Side-chain replacements in a nanobody against a cupin domain protein

The target was the (S)-ureidoglycine aminohydrolase cupin domain-containing protein from Mycobacteriales.

Target sequence: MTSTHPQPAPHQDSVVVPDVTLDHKALPDELVVDGSPTTAHQALSSLSGLTIGVWEHTQGTSRDVEADEVFFVVDGQGTLEFEDDSPAVDLRPGTLVRLHAGQRTVWTVRETLRKIYIS

Starting nanobody, numbered sequentially rather than by an antibody scheme: QLQLVESGGGLVQAGGSLRLSCTASGRTNSMGWFRQGPGKEREFVALIIGSDGYPYYADSVKGRFTISRDNAKNTLYLQMNSLKSEDTAVYYCAANEDPVSNGLDLDYWGKGTRVTVSS

In silico complex, binder last:
Amino acid sequence: MTSTHPQPAPHQDSVVVPDVTLDHKALPDELVVDGSPTTAHQALSSLSGLTIGVWEHTQGTSRDVEADEVFFVVDGQGTLEFEDDSPAVDLRPGTLVRLHAGQRTVWTVRETLRKIYIS
Amino acid sequence: QLQLVESGGGLVQAGGSLRLSCTASGRTNSMGWFRQGPGKEREFVALIIGSDGYPYYADSVKGRFTISRDNAKNTLYLQMNSLKSEDTAVYYCAANEDPVSNGLDLDYWGKGTRVTVSS
Repeated sequence: MTSTHPQPAPHQDSVVVPDVTLDHKALPDELVVDGSPTTAHQALSSLSGLTIGVWEHTQGTSRDVEADEVFFVVDGQGTLEFEDDSPAVDLRPGTLVRLHAGQRTVWTVRETLRKIYIS
Repeated sequence: QLQLVESGGGLVQAGGSLRLSCTASGRTNSMGWFRQGPGKEREFVALIIGSDGYPYYADSVKGRFTISRDNAKNTLYLQMNSLKSEDTAVYYCAANEDPVSNGLDLDYWGKGTRVTVSS
């Protein structure tokens, strides 16, 4: 049976992140707040036990519970909100965010958002 | 490919207890339990974010259910106490192999184990 999940990128020392091709899937209905967003992800590399990957979310609004992570937006536009009254974050190319495990979030994506993440 | 096998489902009277188990065939990061009751959408029950065991629960099960994991056995548990008829569902184990930026949208799913709570 062939895998229905993305295969890891080949072992290479460099990647042009905007050019990575990702296989999207619809979010489960219970995570969707608005629209019909899809997501994709792919592990790209690892360093000292950390995973470095790419994640993408199409137009729409979803909720999530976060892991310990740093991410950097490479493309797209949206807003990240937190249930704990932390200030909302404007998501655009160059935005860097530190997420803490257990944070409850709402992602409002207006232009397909692509980020690298380290977790 | 990561495989997840649930066990421990069965028939139990309201007010009773049941413990579900889920054995993973390989490396896991976040693991969780979801359920789908008759005629209902699948819903989140409990999640352990990352291998270090940060637990997170749906409001409907807080104080009654306890999620835990034994990393040496690659096994996730759900202790269900004070069971109610509305807890009747097929319970699914889900997991990711590596850290992924979407904590509630897990890549691998088991086939489920049926829990029936009789009044």

All structures and binding outcomes described here were predicted by computation, not measured.

The first step combined p.Tyr56Leu and p.Val100Ser, and relative to the starting design the variant was predicted to bind far worse. Binder Tyr56 had rested against target Val65, and binder Val100 against target His41, both strand residues. The variant could not be placed reliably on the target. Smaller side chains may have covered these surfaces less well, but the two effects could not be separated. The starting design remained the parent sequence, meaning the best design so far and the basis for the next step.

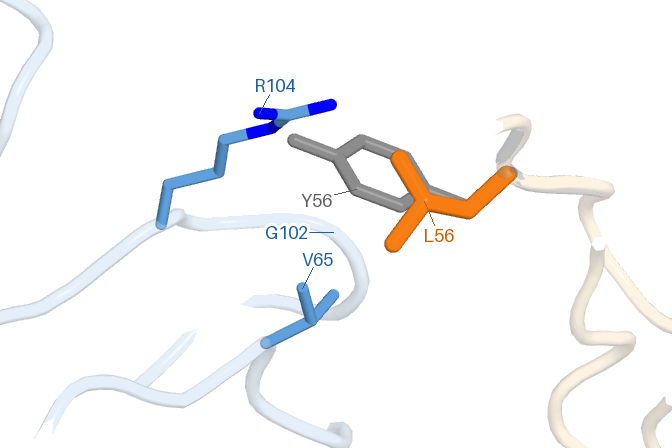
The p.Tyr56Leu replacement is overlaid on the parent pose, with the old side chain gray, the new one orange, and target Val65, Gly102 and Arg104 blue. Here and below, any dashes link polar atoms that lie close in one sampled model; the text counts only contacts that most of the models share.

With p.Asn102Asp, the modelled complex seemed about as tightly bound as before. Binder Asn102 had lain against target Asp64. The aspartate instead touched and hydrogen-bonded to target Trp55, but brought its negative charge close to Asp64. The new bond and the repulsion may have offset each other, and the parent sequence was kept.

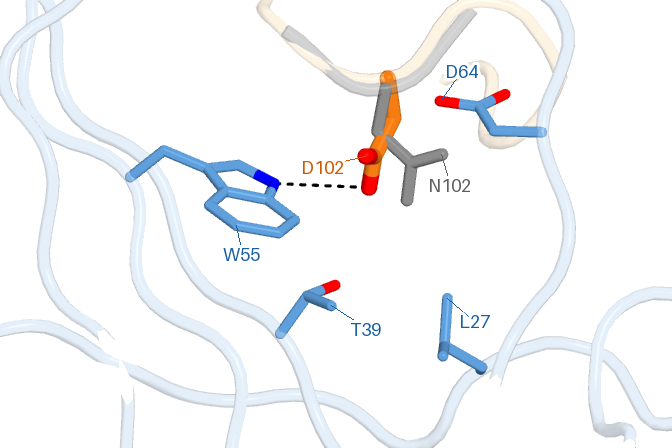
The p.Asn102Asp replacement is shown with target Leu27, Thr39, Trp55 and Asp64.

The predicted affinity for p.Asp105Gln showed no real departure from the parent sequence. Glutamine preserved the packing against target Leu27 and the hydrogen bond to target Thr39, while giving up the salt bridge to target Lys25. Elsewhere, a close approach between two positive residues, binder Lys62 and target Arg104, disappeared. The salt bridge therefore seemed either dispensable or compensated for. The replacement was not carried forward.

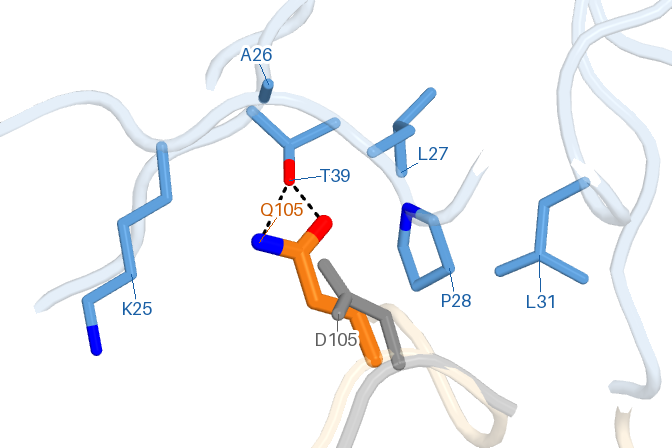
The p.Asp105Gln replacement is shown among target residues including Lys25, Leu27 and Thr39.

Relative to the parent sequence, p.Ser101Phe with p.Leu106Ile was predicted to bind far worse. Binder Ser101 had fitted against target Trp55 and Tyr117 while hydrogen-bonding to target Glu69 and Lys115, whereas binder Leu106 had only grazed target Lys25. No dependable binding geometry emerged, and the pair was dropped. A phenyl ring is much larger than a hydroxyl and cannot replace its hydrogen bonds, making position 101 the likelier, though unproven, cause.

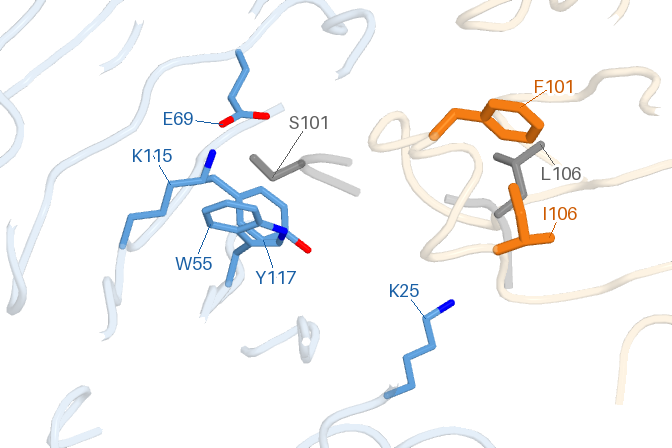
The p.Ser101Phe and p.Leu106Ile replacements are overlaid on the parent pose near target Lys25, Trp55, Glu69, Lys115 and Tyr117.

With p.Leu104Asn and p.Asp107Ser, the computed complex seemed far more loosely bound, and its arrangement was uncertain. Binder Leu104 had packed against target Leu31, Asp64 and Val65, with a backbone hydrogen bond to Asp64. Binder Asp107 had formed a salt bridge with target Lys25 and a hydrogen bond with target His41. The step removed a hydrophobic side chain and a charge together, and either loss could have mattered. Neither replacement was kept.

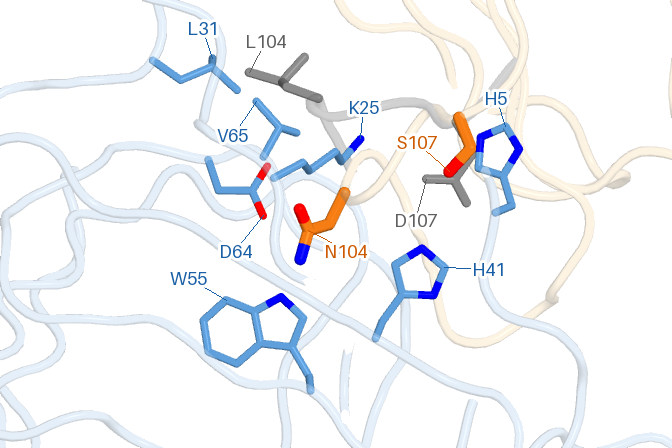
The p.Leu104Asn and p.Asp107Ser replacements are overlaid on the parent pose near target Lys25, Leu31, His41, Asp64 and Val65.

For p.Ile49Asn with p.Asp107Gly, predicted affinity declined steeply from the parent sequence, which stayed in place. Binder Ile49 had met target Val65 and Ala67, a nonpolar patch that an amide would probably suit poorly. Glycine at 107 left no side chain to reach target Lys25 or His41. The new contacts could not be assigned with confidence.

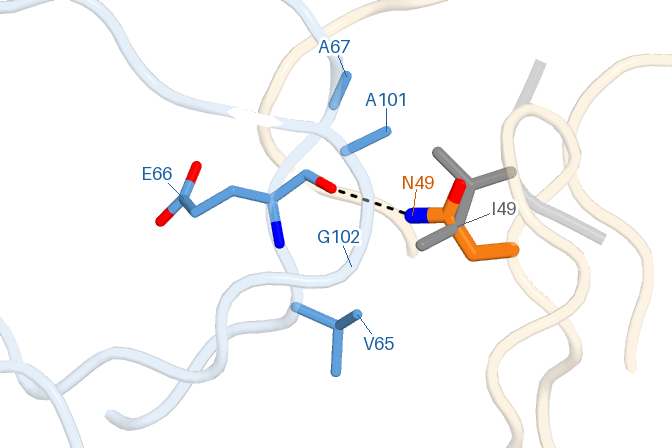
The p.Ile49Asn replacement is shown with target residues including Val65, Glu66 and Ala67.

Relative to the parent sequence, p.Ile49Arg with p.Val100His was expected to bind worse and was set aside. Binder Ile49 had offered hydrocarbon surface to target Val65 and Ala67, as binder Val100 had to target His41. Larger, more polar groups may have fitted one or both sites badly, though there was no trustworthy pose to confirm this.

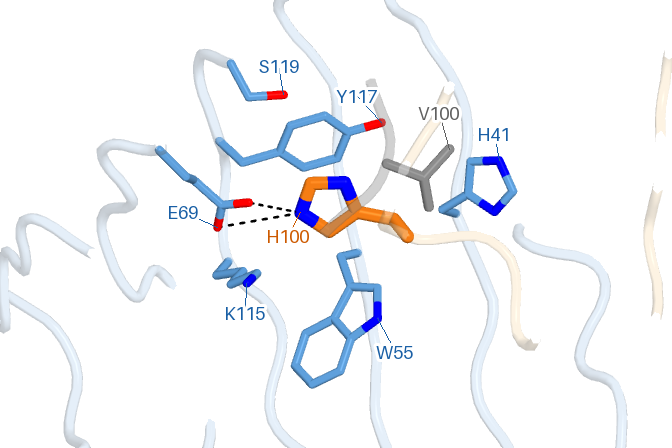
The p.Val100His replacement is shown with target residues including His41, Trp55 and Tyr117.

With p.Asp107Phe alone, the modelled complex seemed much more loosely bound, and the replacement was discarded. Phenylalanine could reproduce neither the salt bridge to target Lys25 nor the hydrogen bond to target His41, and the binder had no well-defined placement. This single change showed that the prediction was sensitive to position 107 itself.

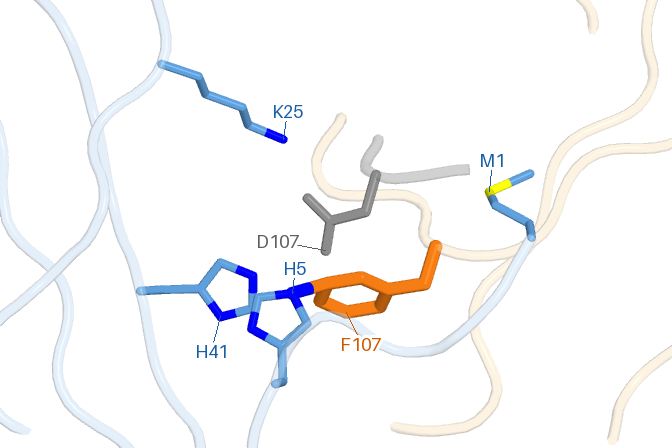
The p.Asp107Phe replacement is shown with target Met1, His5, Lys25 and His41.

The predicted affinity for p.Leu104Gly fell far below that of the parent sequence, which was retained. Glycine removed the side chain that had bridged target Leu31, in a helix, and Asp64 and Val65, in a strand. No reliable complex resulted. Since glycine can still make backbone hydrogen bonds, the loss pointed to the leucine's packing, perhaps along with its restraint on loop flexibility.

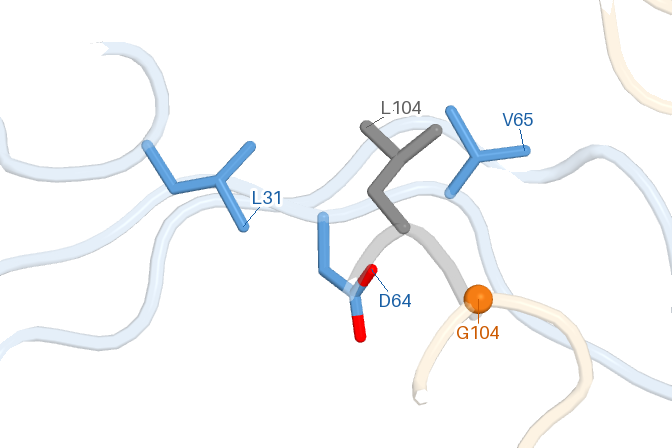
The p.Leu104Gly replacement is overlaid on the parent pose beside target Leu31, Asp64 and Val65.

Relative to the parent sequence, p.Asp107Ile was predicted to bind far worse and was not adopted. Isoleucine offered no polar group to target Lys25 or His41, and its contacts remained unresolved. An aliphatic and an aromatic residue had now fared alike, suggesting that this site preferred the compact, polar carboxylate to hydrophobic bulk.

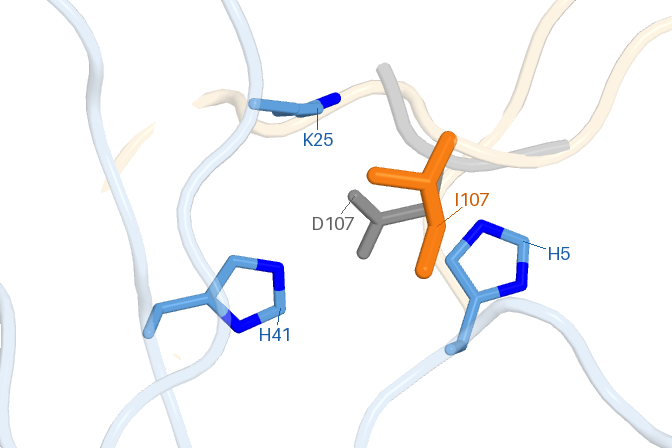
The p.Asp107Ile replacement is overlaid on the parent pose beside target His5, Lys25 and His41.

With p.Gly103Arg and p.Asp105Pro, the computed complex seemed far more loosely bound, so the parent sequence stood. The backbone of binder Gly103 had hydrogen-bonded to target Asp64, while binder Asp105 had engaged target Lys25, Leu27 and Thr39. Arginine needs much more room than glycine, and proline restricts the backbone, so either might have distorted the binding loop. The model was too uncertain to show how.

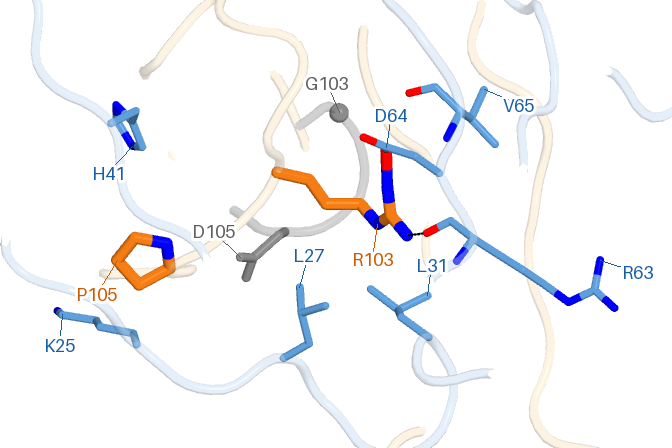
The p.Gly103Arg and p.Asp105Pro replacements are shown with target residues including Lys25, Leu27, Asp64 and Val65.

For p.Tyr56Asn with p.Asn102Ser, predicted affinity improved over the parent sequence. Binder Asn56 still touched target Val65, as the tyrosine had. Binder Ser102 hydrogen-bonded to target Asp64, where asparagine had merely packed, and neighbouring Gly103 gained a backbone-to-backbone hydrogen bond with target Val65. The shorter serine may have let the loop settle against this strand, although neither replacement was tested alone. Both entered the new parent sequence.

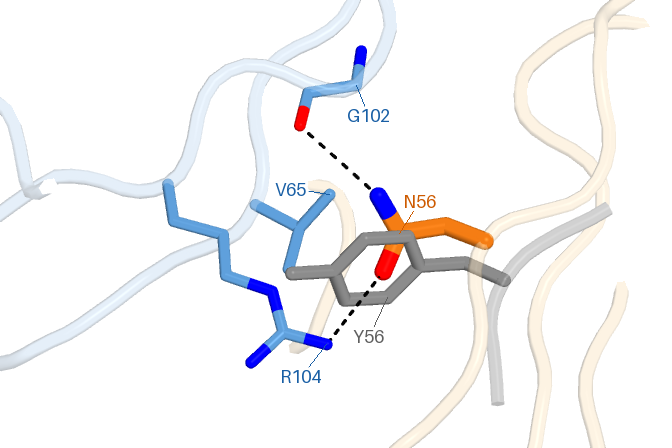
The p.Tyr56Asn replacement is shown with target Val65, Gly102 and Arg104.

Relative to this parent sequence, p.Asn56Tyr with p.Val100Ile was predicted to bind better. Whereas binder Asn56 had touched target Val65, the restored tyrosine lay against target Ala101 and Gly102 and hydrogen-bonded to the Ala101 backbone. Binder Ile100 kept valine's contact with target His41 using a slightly larger side chain. These changes apparently outweighed the loss of binder Ile49's contact with target Glu66 and of binder Asp107's salt bridge with target Lys25. Both replacements were carried forward, with their separate contributions unknown.

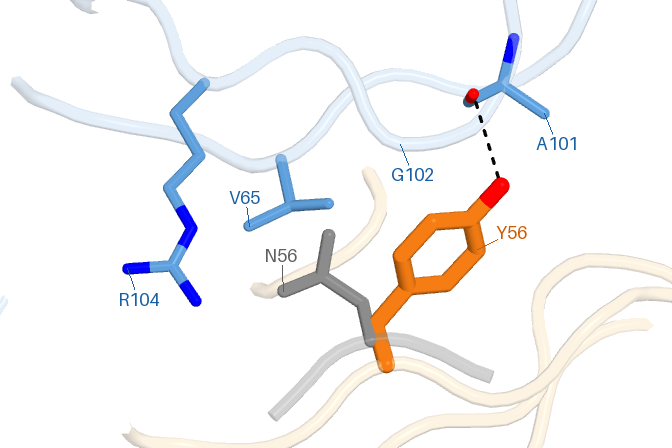
The p.Asn56Tyr replacement is shown with target Val65, Ala101, Gly102 and Arg104.

With p.Ile49Tyr and p.Ser102His, the modelled complex seemed much more loosely bound, and neither was kept. Binder Ile49 had contacted target Ala67, and binder Ser102 had hydrogen-bonded to target Asp64. A ring may have crowded either site, but the variant gave no credible pose in which to check.

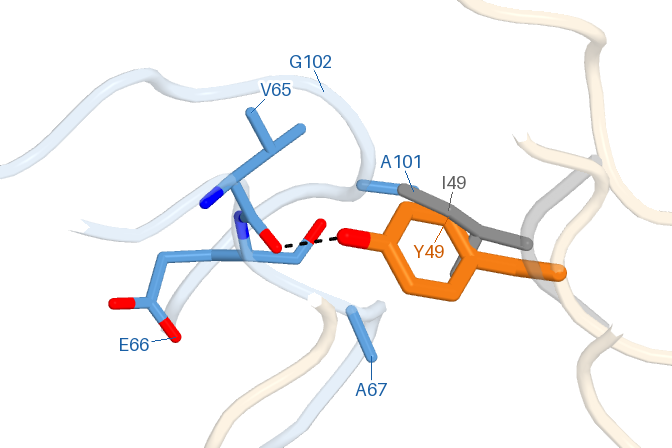
The p.Ile49Tyr replacement is shown with target residues including Val65, Glu66 and Ala67.

For p.Ile49Thr with p.Ser102Met, predicted affinity dropped sharply from the parent sequence. Binder Thr49 maintained the contact with target Ala67, while binder Met102 exchanged serine's hydrogen bond for packing against target Leu27, Trp55 and Asp64. Hydrogen bonds also vanished from binder Tyr56, Gly103 and Asp107 to target Ala101, Val65 and His41, respectively. The added packing apparently could not make up for the disturbed polar network, and the pair was rejected.

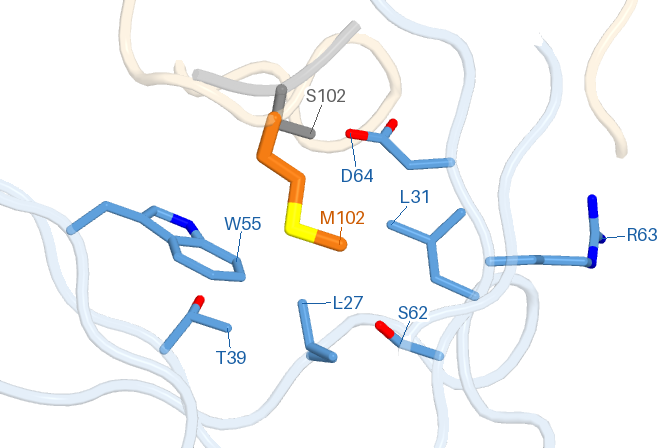
The p.Ser102Met replacement is shown with target residues including Leu27, Trp55 and Asp64.

Relative to the parent sequence, p.Ser101Asn with p.Asp105Ile was expected to bind far worse and was left behind. Its position on the target was uncertain. Asparagine, although polar, may have been too large for serine's place among target Trp55, Glu69, Lys115 and Tyr117. Isoleucine at 105 might still have packed against target Leu27 and Leu31, but could not replace aspartate's polar links to target Lys25 and Thr39.

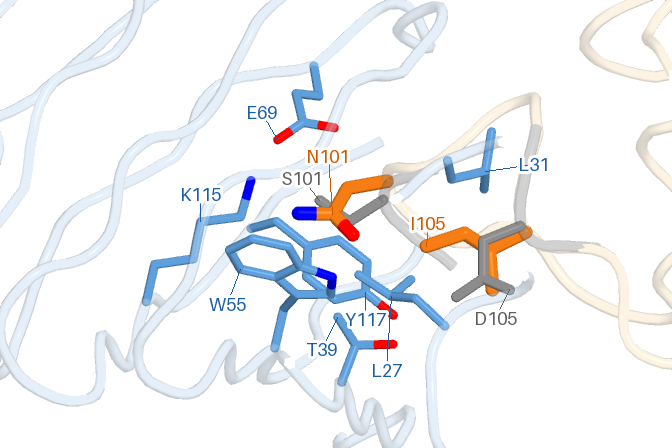
The p.Ser101Asn and p.Asp105Ile replacements are shown with target Leu27, Leu31, Thr39, Trp55, Glu69, Lys115 and Tyr117.

With p.Leu106Tyr, the computed complex seemed more tightly bound, and the replacement was kept. Neither the leucine nor the tyrosine made a consistent contact with the target. Binder Ile49 regained packing against target Val65, while binder Asp105 lost its contacts with target Leu27, Leu31 and Thr39. These shifts did not explain the gain, though an indirect effect on loop shape was possible.

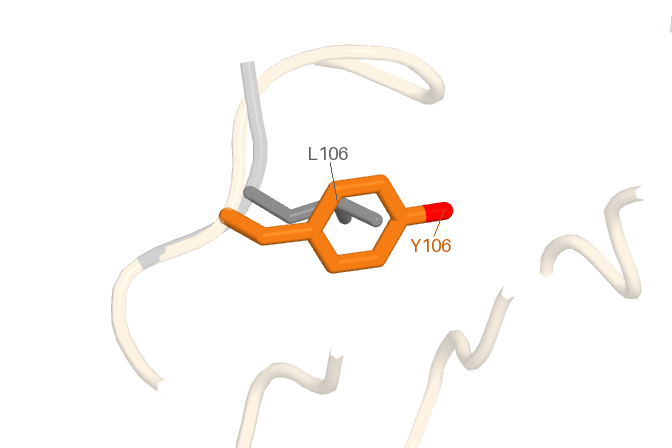
The p.Leu106Tyr replacement is shown with no target residue near enough to draw.

This last variant was the best of the series and was predicted to bind far better than the starting design. It differed from the start by p.Val100Ile, p.Asn102Ser and p.Leu106Tyr, since position 56 had returned to tyrosine.

Final nanobody: QLQLVESGGGLVQAGGSLRLSCTASGRTNSMGWFRQGPGKEREFVALIIGSDGYPYYADSVKGRFTISRDNAKNTLYLQMNSLKSEDTAVYYCAANEDPISSGLDYDYWGKGTRVTVSS

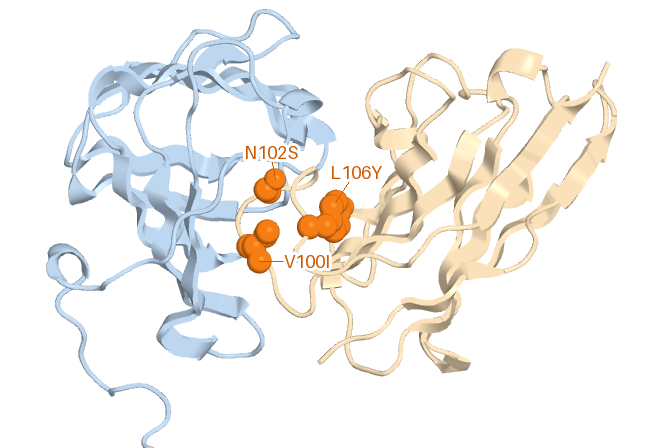
The whole final complex is shown with the target pale blue, the binder pale orange, and the side chains that differ from the start as orange spheres.

Overall, the predictions favored an interface carried mainly by binder residues 99 to 107. Pro99 lay against target Thr51 and Ser119 with a backbone hydrogen bond to Tyr117, and a branched hydrophobic residue at 100 covered target His41. Small hydroxyl side chains suited 101, facing target Glu69 and Lys115, and 102, facing target Asp64. Gly103 bonded through its backbone to the target strand at Asp64 and Val65, while Leu104 packed between that strand and target Leu31. Aspartate was preferred at 107, where it hydrogen-bonded to target His41. Position 105 accepted aspartate or glutamine, and tyrosine was favored at 106 without a lasting target contact.

Outside this loop, the favored design placed hydrophobic Ile49 over target Val65 to Ala67, and Tyr56 against target Ala101 and Gly102. Binder Arg42 paired with target Glu30, and binder Tyr57 made a backbone hydrogen bond to target Arg104, although these two, like Pro99, were never varied. The predictions argued most directly against removing the Leu104 side chain or making 107 hydrophobic. Less certainly, because the evidence came from paired replacements, they disfavored polar or bulky residues at 49, polar residues at 100, large side chains at 101 to 103, and proline or isoleucine at 105.